# Reading a nanobody interface with a Streptomyces luciferase domain protein

The starting design is a nanobody set against a luciferase domain-containing protein from Streptomyces.

Target sequence: MTFPALPPREGERPRTGPEVPHLQLSQTSPAEVREGLLRWMDAALPGTDWGGSKVSAPGFAHVHADGSLHLALDPADRAAFLSSGWGEKHPLDDHGFNVVMLYAPRDRTELDVAKQVIAASYTYATGRAPMSDAAAA

Starting nanobody: EVQLVESGGGLVQPGGSLRLSCAASGRTFSIFQMGWFRQAPGQEREFVALIQWLGGATDYSDSAKGRFTISRDNAKNTVYLQMNSLKPEDTGVYFCAALTLRDDARLYWGQGTQVTVSS

Predicted complex (target, then binder):
């Protein structure tokens, strides 16, 4: 596994739609949390495209307006993630494709959890390590 | 919009080899996770092989492991399936598929290419 054991997600599972587009319908991100996530992805995960500014970069994840994401994980990480309460299968997963939903982070603590999952997805999809804030310290 | 066109299918004897190609057009190829699926008459379409974006991780069905190799050429917008040691049970229509996580995980299919393995 490429990330540590995730802390439990507080509260009930959010409502989600059963179809494509696979939407999270409750417990969505505040705008500032979603904006913070996008800034982090831009800085820490270079060479990727999150829905606009980096044309032709690989798109290993997509961040929705509600703050949830679809992403791919290697099999061991995927199994741990799906049992963690932080997400669920995408409807296309049953067709052999590797895609899950990560539930929208509601605050900065949940944002830190989301970053760990997204970083693991980035490494799986691209073979690259995220840019580390530890090197700047 | 993306279009996927498979080629390279045909009739081959057991133990033979084929190389399938899938040419993609219409959108930037690097945004796609690419895969091969197959369907025998009267059966559901089944997973064969998957390759991640930058030519990274690959995954195979149990029946394909050790015999088939998926690869991609991002400069030519093409994904390949090298099939060796073919068996009659490999007979079917082979479909190229492309998944982008943009647009809420959009999935595209080709029209398929026939592979027939018989003596």
């Amino acid at each position: 596994m490429t990330f540590p054991a995730l802390p439990p997600r507080e509260g009930e599972r959010p409502r989600t739609g059963p179809e494509v587009p696979h939407l999270q319908l409750s417990q969505t991100s505040p705008a500032e949390v979603r904006e913070g996530l996008l800034r982090w992805m831009d800085a820490a995960l270079p060479g990727t495209d999150w829905g606009g500014s980096k044309v032709s970069a690989p798109g290993f994840a997509h961040v929705h307006a509600d703050g949830s994401l679809h992403l791919a994980l290697d099999p061991a990480d995927r199994a741990a993630f799906l049992s963690s309460g932080w997400g669920e299968k995408h409807p296309l997963d049953d067709h052999g494709f590797n895609v899950v939903m990560l539930y929208a982070p509601r605050d900065r603590t949940e944002l830190d959890v989301a970053k760990q999952v997204i970083a693991a997805s980035y490494t799986y999809a691209t073979g690259r390590a995220p840019m580390s804030d530890a090197a700047a310290a | 919009e993306v279009q996927l066109v498979e080629s390279g299918g045909g009739l081959v004897q057991p133990g033979g080899s084929l190389r399938l190609s899938c040419a993609a057009s219409g959108r930037t190829f690097s945004i796609f996770q690419m895969g091969w699926f197959r369907q025998a008459p009267g059966q559901e379409r089944e997973f064969v092989a998957l390759i991640q974006w930058l030519g990274g991780a690959t995954d195979y069905s149990d029946s394909a492991k050790g015999r088939f190799t998926i690869s991609r050429d991002n400069a030519k917008n093409t994904v390949y399936l090298q099939m060796n040691s073919l068996k009659p049970e490999d007979t079917g229509v082979y479909f190229c598929a492309a998944l982008t996580l943009r647009d809420d995980a959009r999935l595209y299919w080709g029209q398929g290419t026939q592979v027939t393995v018989s003596s």

Residues are numbered sequentially along each chain, without an antibody numbering scheme. All structures and effects on binding described here are computed, not measured.

The binder's CDR3 reaches the target's Phe60 and nearby histidines, while CDR2 lies against the target's Pro58 and Tyr124. Framework, CDR2 and CDR3 side chains gather around the target's Phe97. Each mutant is made from, and compared with, the best design so far, called the template. Replacements are always in the binder.

## 1. L54G/L101F

The binder's Leu54 rests on the target's Pro58, and Leu101 on the target's Phe60, Ala61, Leu71 and Val99. What happens when one shrinks and the other becomes aromatic?

Predicted affinity increases greatly, and this mutant becomes the template. Phe101 keeps the target's Phe60 and Ala61 and reaches His62 and His70. Gly54 makes little contact, but neighbouring Gly55 gains a backbone hydrogen bond with the target's Ala125. The ring may suit this aromatic patch and glycine may let CDR2 settle, though their effects cannot be separated.

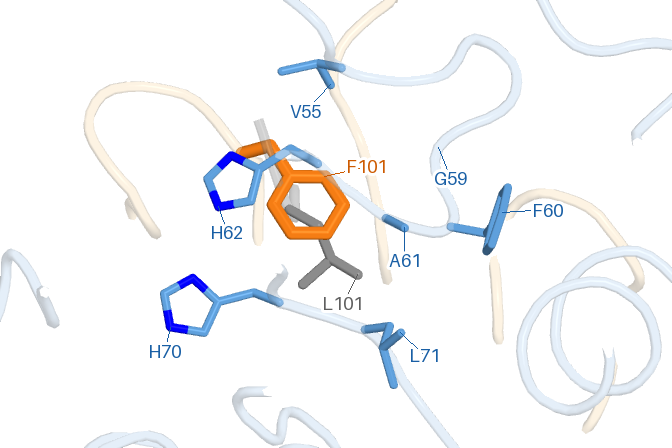
L101F, with the old side chain gray, the new one orange and target residues including Phe60, His62 and His70 blue. In every panel, a dashed line is a polar contact in that particular model; the text goes by what most predictions agree on, which may be fewer bonds.

## 2. F32N/G55T

The binder's Phe32 lies against the target's Phe60, Leu71 and Ala72, while Gly55 bonds to the backbone of the target's Ala125. How do two polar side chains fare here?

The modelled interface improves, and both are carried forward. Asn32 hydrogen-bonds to the target's Gly59 backbone. Thr55 bonds to the target's Tyr124 backbone and touches Ala125 and Thr126. The binder's Phe101 now meets the target's Leu71 and Ala72, suggesting that it takes over space vacated by Phe32.

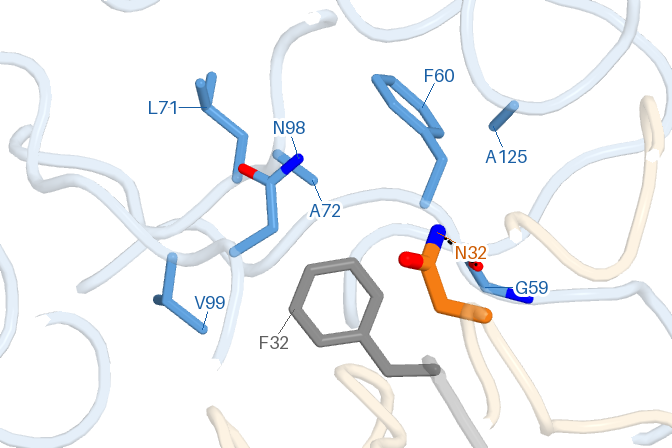
F32N near the target's Gly59, Phe60, Leu71 and Ala72.

## 3. D103S/D104G

The binder's Asp103 only grazes the target's His62, whereas Asp104 contacts His62 and hydrogen-bonds to His64 and His70. What does removing both acids do?

Predicted affinity decreases, so the template stays. Ser103 remains peripheral, and Gly104 keeps only a backbone bond to the target's His62. The likelier cause is the missing carboxylate at 104, a good acceptor for histidine hydrogen bonds.

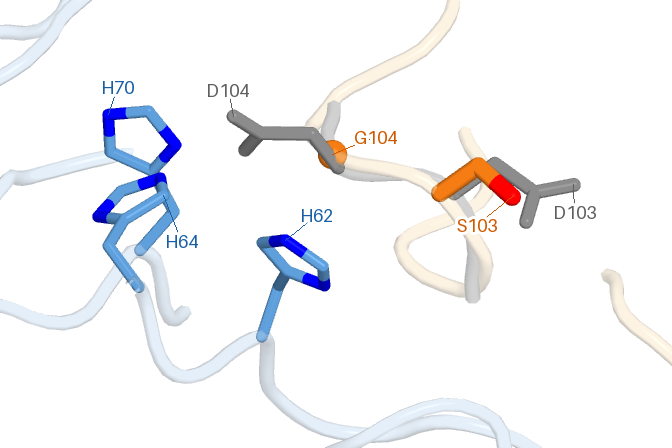
D103S/D104G beside the target's His62, His64 and His70.

## 4. L50Q/A105V

The binder's Leu50 brushes the target's Gly96 and Asn98, and Ala105 sits against the target's His90 and Val99. Do an amide and a branched side chain make a difference?

Predicted affinity is about unchanged, and neither is kept. Gln50 hydrogen-bonds to the target's Tyr124, and Val105 touches the target's His70 and His90. However, the binder's Phe101 loses contact with His70, so gains and losses may cancel.

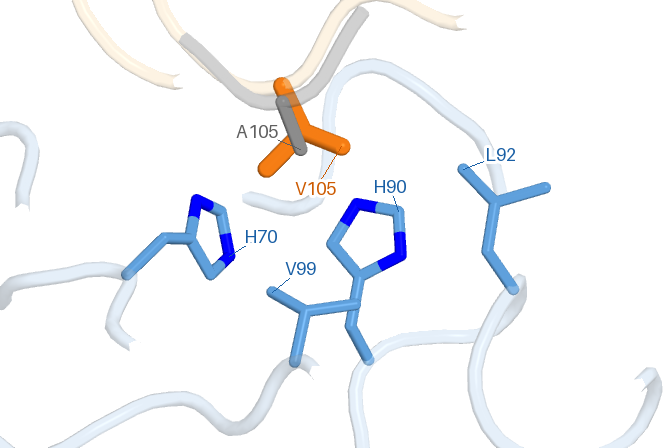
A105V among the target's His70, His90, Leu92 and Val99.

## 5. F101Y/D104T

The binder's Phe101 nestles among the target's Phe60, Ala61, His70, Leu71, Ala72 and Val99, and Asp104 bonds to the histidines. How do hydroxyl-bearing side chains behave in their place?

The modelled interface deteriorates sharply. Tyr101 bonds to the target's Asn98 backbone but loses His70 and Ala72, while Thr104 hardly reaches the histidines. The tyrosine hydroxyl may displace the ring just as the carboxylate's bonds disappear.

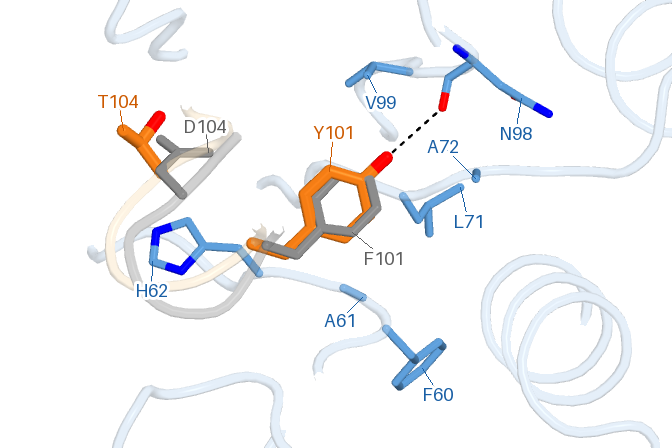
F101Y/D104T with the target's Phe60, His62, Leu71 and Asn98.

## 6. A105V/L107V

The binder's Ala105 touches the target's His90 and Val99, and Leu107 touches the target's Leu92 and Phe97. What comes of valine at both positions?

Predicted affinity increases, making this the new template. Val105 adds the target's His70 to its contacts. Val107 leaves Leu92 but stays on the target's Phe97, which the binder's Leu99 also rejoins. Compact, branched side chains may seat this end of CDR3 better. A105V brought no net gain alongside L50Q, so its partner appears to matter.

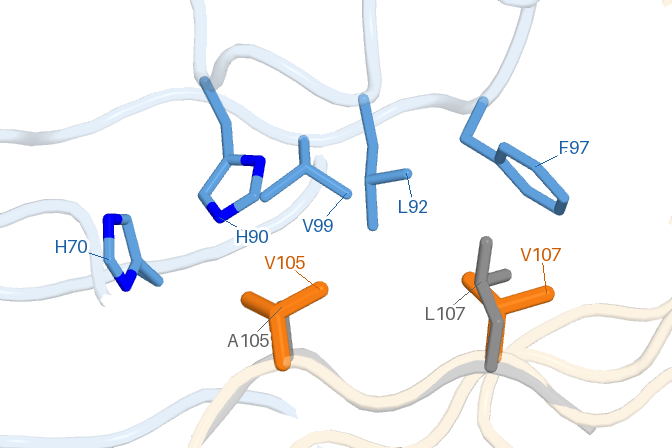
A105V/L107V against the target's His70, His90, Leu92, Phe97 and Val99.

## 7. T55N/F101M

The binder's Thr55 bonds to the target's Tyr124 backbone and touches Ala125 and Thr126, while Phe101 fills the pocket by the target's Phe60. How do asparagine and methionine compare?

The modelled interface deteriorates. Asn55 preserves the bond but shifts its packing to Tyr124. Met101 loses the target's His62, His70 and Ala72, and the binder's Asp104 lets go of His64. A flexible chain may brace CDR3 less well than a ring.

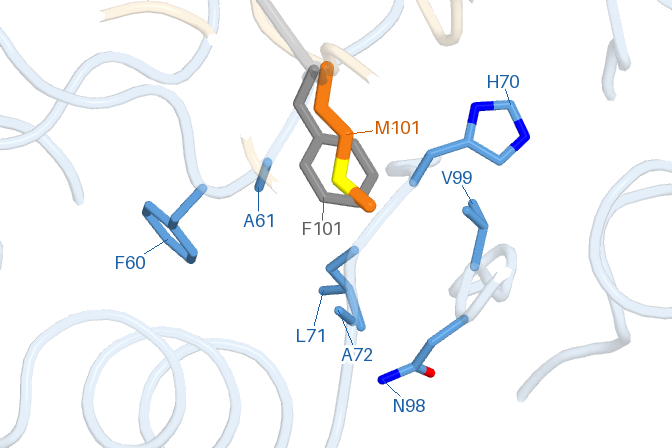
F101M near the target's Phe60, His70, Leu71 and Ala72.

## 8. F101M/V107L

Here the binder's Phe101, in its Phe60 pocket on the target, changes along with Val107, which lies on the target's Phe97. What does methionine do with leucine restored at 107?

Predicted affinity decreases. Leu107 regains the target's Leu92, but Met101 again lacks the target's His70 and the backbone bond to His62. Both methionine mutants fall short, which points toward the lost ring without isolating it.

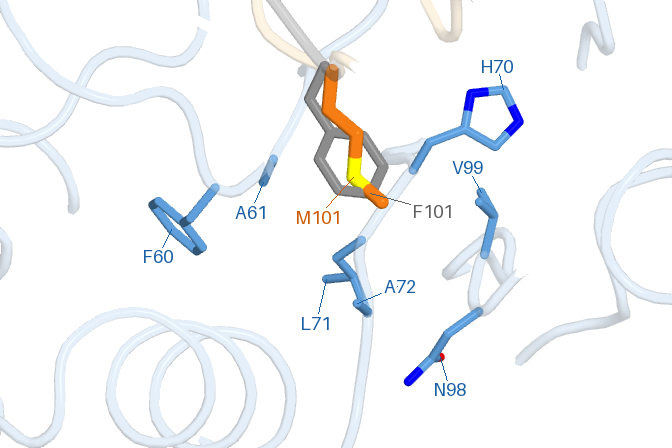
F101M with the target's Phe60, Ala61, His70 and Val99.

## 9. F29W/D104A

The binder's Phe29 leans on the target's Ser56, and Asp104 bonds to the target's histidines. What follows from enlarging the first and trimming the second?

The result is a decrease in predicted affinity. Trp29 keeps Ser56 and adds packing and a hydrogen bond at the target's Val55, but Ala104 only skims the target's His62. The CDR1 gains apparently cannot make up for the histidine bonds.

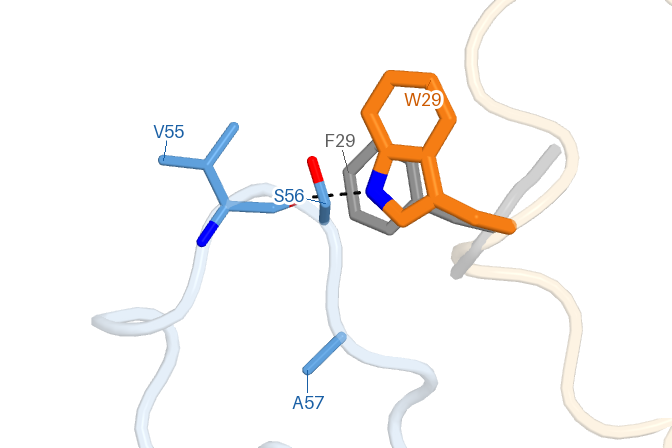
F29W beside the target's Val55, Ser56 and Ala57.

## 10. D59E/A97D

The binder's Asp59 has no persistent contact, and its Ala97 touches the target's Phe97. What do a longer acid and an added charge bring?

The modelled interface holds roughly steady, and the template is retained. Glu59 reaches the target's Pro75 and hydrogen-bonds to Asn98 and Tyr124, while Asp97 still touches the target's Phe97. The cost of placing a charge beside that ring may offset the new bonds.

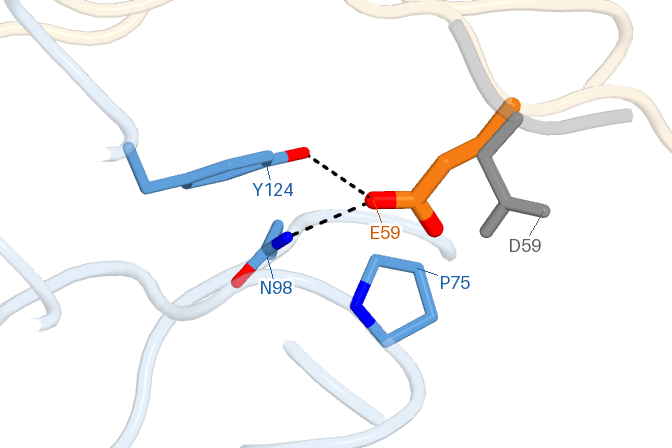
D59E with the target's Pro75, Asn98 and Tyr124.

## 11. T55Q/F101L

The binder's Thr55 sits along the target's Tyr124 to Thr126, and Phe101 spans the target's Phe60, His70 and their neighbours. How does glutamine work with the original leucine?

Predicted affinity decreases. Gln55 keeps the Tyr124 bond and extends to the target's Gly127, but Leu101 loses the target's Ala61, His70 and Ala72. The binder's Arg102 and Asp104 also lose backbone bonds to His62, suggesting that an underfilled pocket loosens the loop.

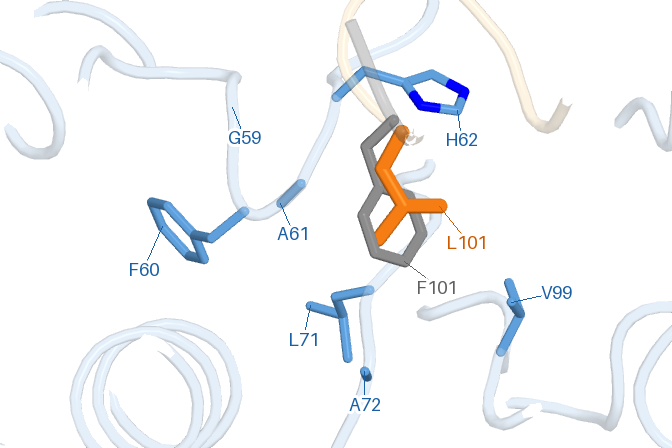
F101L near the target's Phe60, Ala61, His62 and Leu71.

## 12. R102Y/D104S

The binder's Arg102 hydrogen-bonds to the target's Gly52 backbone and His62, and Asp104 engages His62, His64 and His70. What if both become neutral?

The modelled interface deteriorates. Tyr102 keeps only the His62 bond, and Ser104 scarcely touches the target. Serine is probably too short to bridge the histidines, though losing arginine's reach may also contribute.

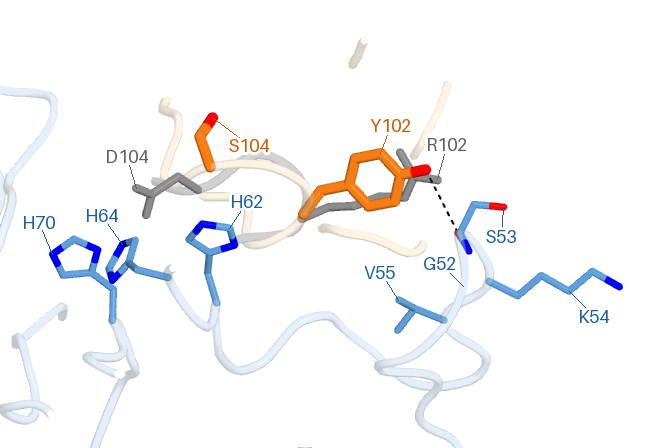
R102Y/D104S with the target's Gly52, His62, His64 and His70.

## 13. Q52N/T55N

The binder's Gln52 rests on the target's Tyr124, and Thr55 bonds to that residue's backbone. How does CDR2 respond to asparagine at both?

Predicted affinity barely moves, and the template stands. Both asparagines touch Tyr124, and the backbone bond survives. This edge seems tolerant of small polar side chains, which makes F101M the likelier culprit in mutant 7.

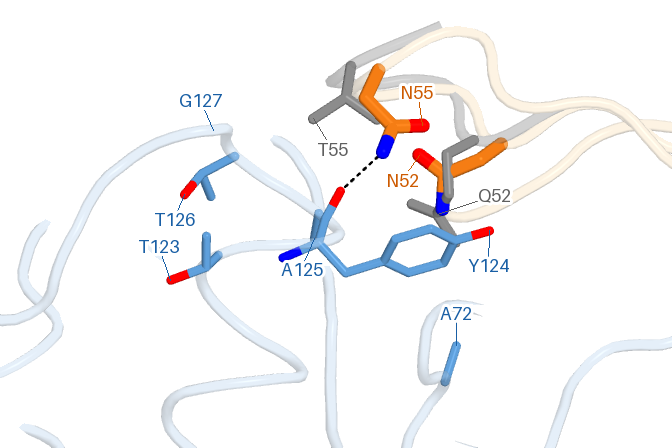
Q52N/T55N along the target's Tyr124, Ala125 and Thr126.

## 14. F29M/Q33D

The binder's Phe29 touches the target's Ser56, while Gln33 lies against the target's Asn98 and bonds to its backbone. What do methionine and aspartate do to CDR1?

Predicted affinity decreases steeply. Met29 keeps Ser56 and adds the target's Pro58, but Asp33 loses the bond and makes only faint contact. Aspartate is shorter and cannot donate a hydrogen bond, and it may leave an unpaired charge in the interface.

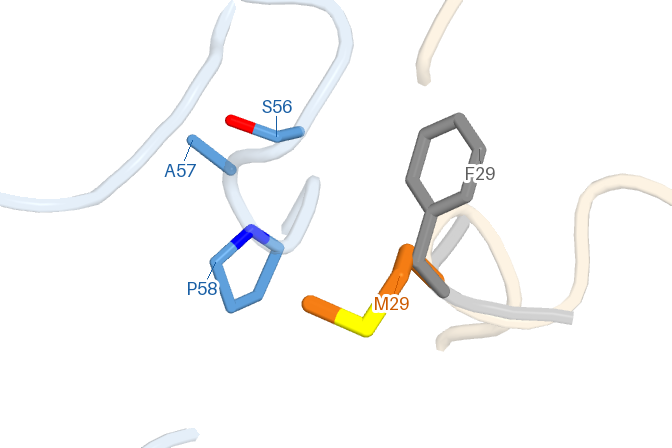
F29M near the target's Ser56, Ala57 and Pro58.

## 15. S30D/D103L

The binder's Ser30 grazes the target's Gly59, as Asp103 does the target's His62. Does swapping such marginal residues matter?

The modelled interface deteriorates. Both new side chains remain marginal, although the binder's Phe29 slips off the target's Ser56. The contacts offer no clear explanation.

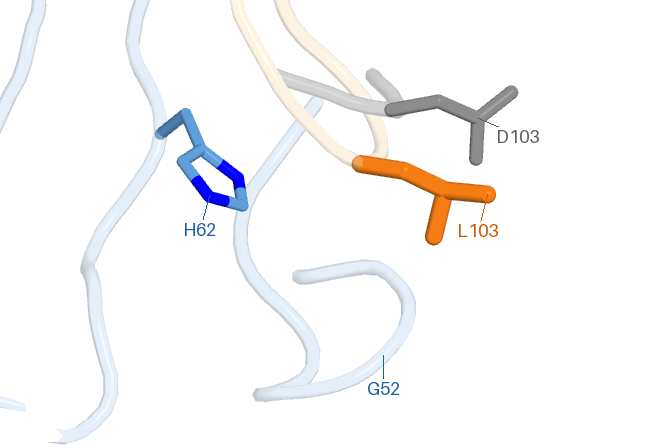
D103L with the target's Gly52 and His62.

## 16. F101L/R102L

The binder's Phe101 occupies the target's Phe60 pocket, and Arg102 bonds to the target's Gly52 and His62. What happens with leucine at both?

Predicted affinity decreases. Leu101 loses the target's His70, Ala72 and Val99, while Leu102 gives up arginine's hydrogen bonds and lies against the target's Asp49 and Gly59. Leucine probably underfills the first site and suits the polar second one poorly.

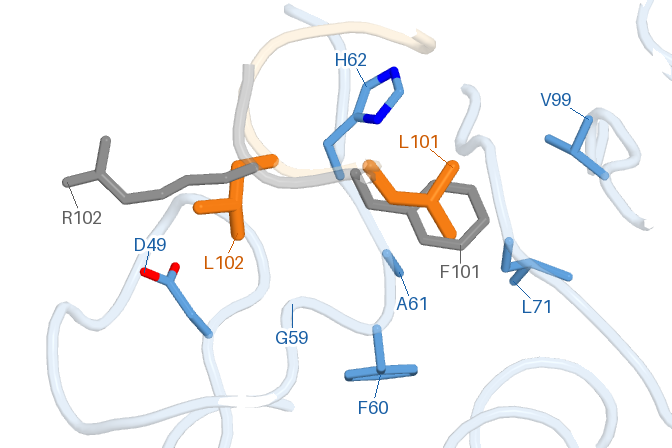
F101L/R102L with the target's Asp49, Gly59, Phe60 and His62.

## 17. T55N/V105P

The binder's Thr55 bonds to the target's Tyr124 and touches Ala125 and Thr126, while Val105 meets the target's His70, His90 and Val99. How do asparagine and proline fare?

The modelled interface deteriorates. Asn55 keeps only its hydrogen bond. Pro105 preserves valine's contacts, but the binder's Asp104 no longer packs against the target's His64. Since T55N was tolerated in mutant 13, proline's constraint on the backbone is a plausible cause.

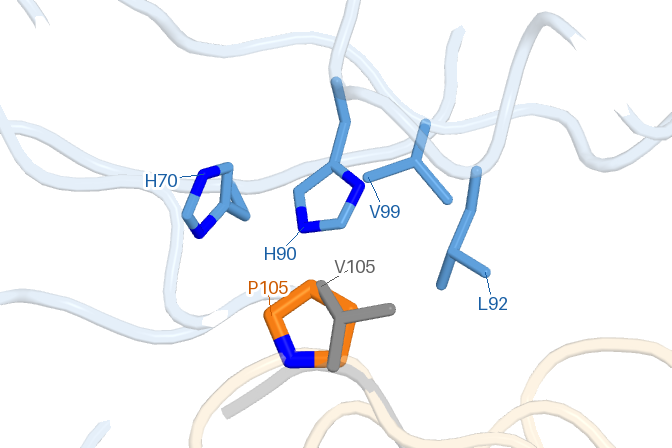
V105P among the target's His70, His90, Leu92 and Val99.

## What this target wants

The best design is mutant 6, which carries F32N/L54G/G55T/L101F/A105V/L107V and has far higher predicted affinity than the start, with a confidently modelled interface.

Final nanobody: EVQLVESGGGLVQPGGSLRLSCAASGRTFSINQMGWFRQAPGQEREFVALIQWGTGATDYSDSAKGRFTISRDNAKNTVYLQMNSLKPEDTGVYFCAALTFRDDVRVYWGQGTQVTVSS

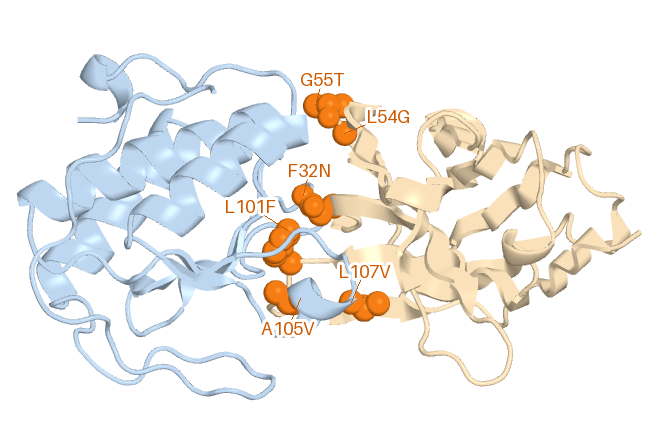
The final complex, with the target pale blue, the binder pale orange and side chains that differ from the start as orange spheres.

Replacements always came in pairs, so single-position preferences are inferences. The predictions favor phenylalanine at binder position 101, filling the pocket around the target's Phe60, His70 and Leu71, and aspartate at 104, bonding to the target's His64 and His70. They also favor Gln33 and Arg102, whose long polar side chains reach the target's backbone at Asn98 and Gly52, respectively.

Around this core, the models prefer compact valines at binder positions 105 and 107. Val107 joins the binder's Phe37, Ala97, Leu99 and Trp109 in a nonpolar cluster on the target's Phe97. The preferred design also has small residues at 32 and 54, and a polar one at 55 that bonds to the target's Tyr124 backbone.

The predictions argue against leucine, methionine or tyrosine at 101, small neutral residues at 104, aspartate at 33 and proline at 105. New peripheral contacts did not make up for disturbing the core in these models.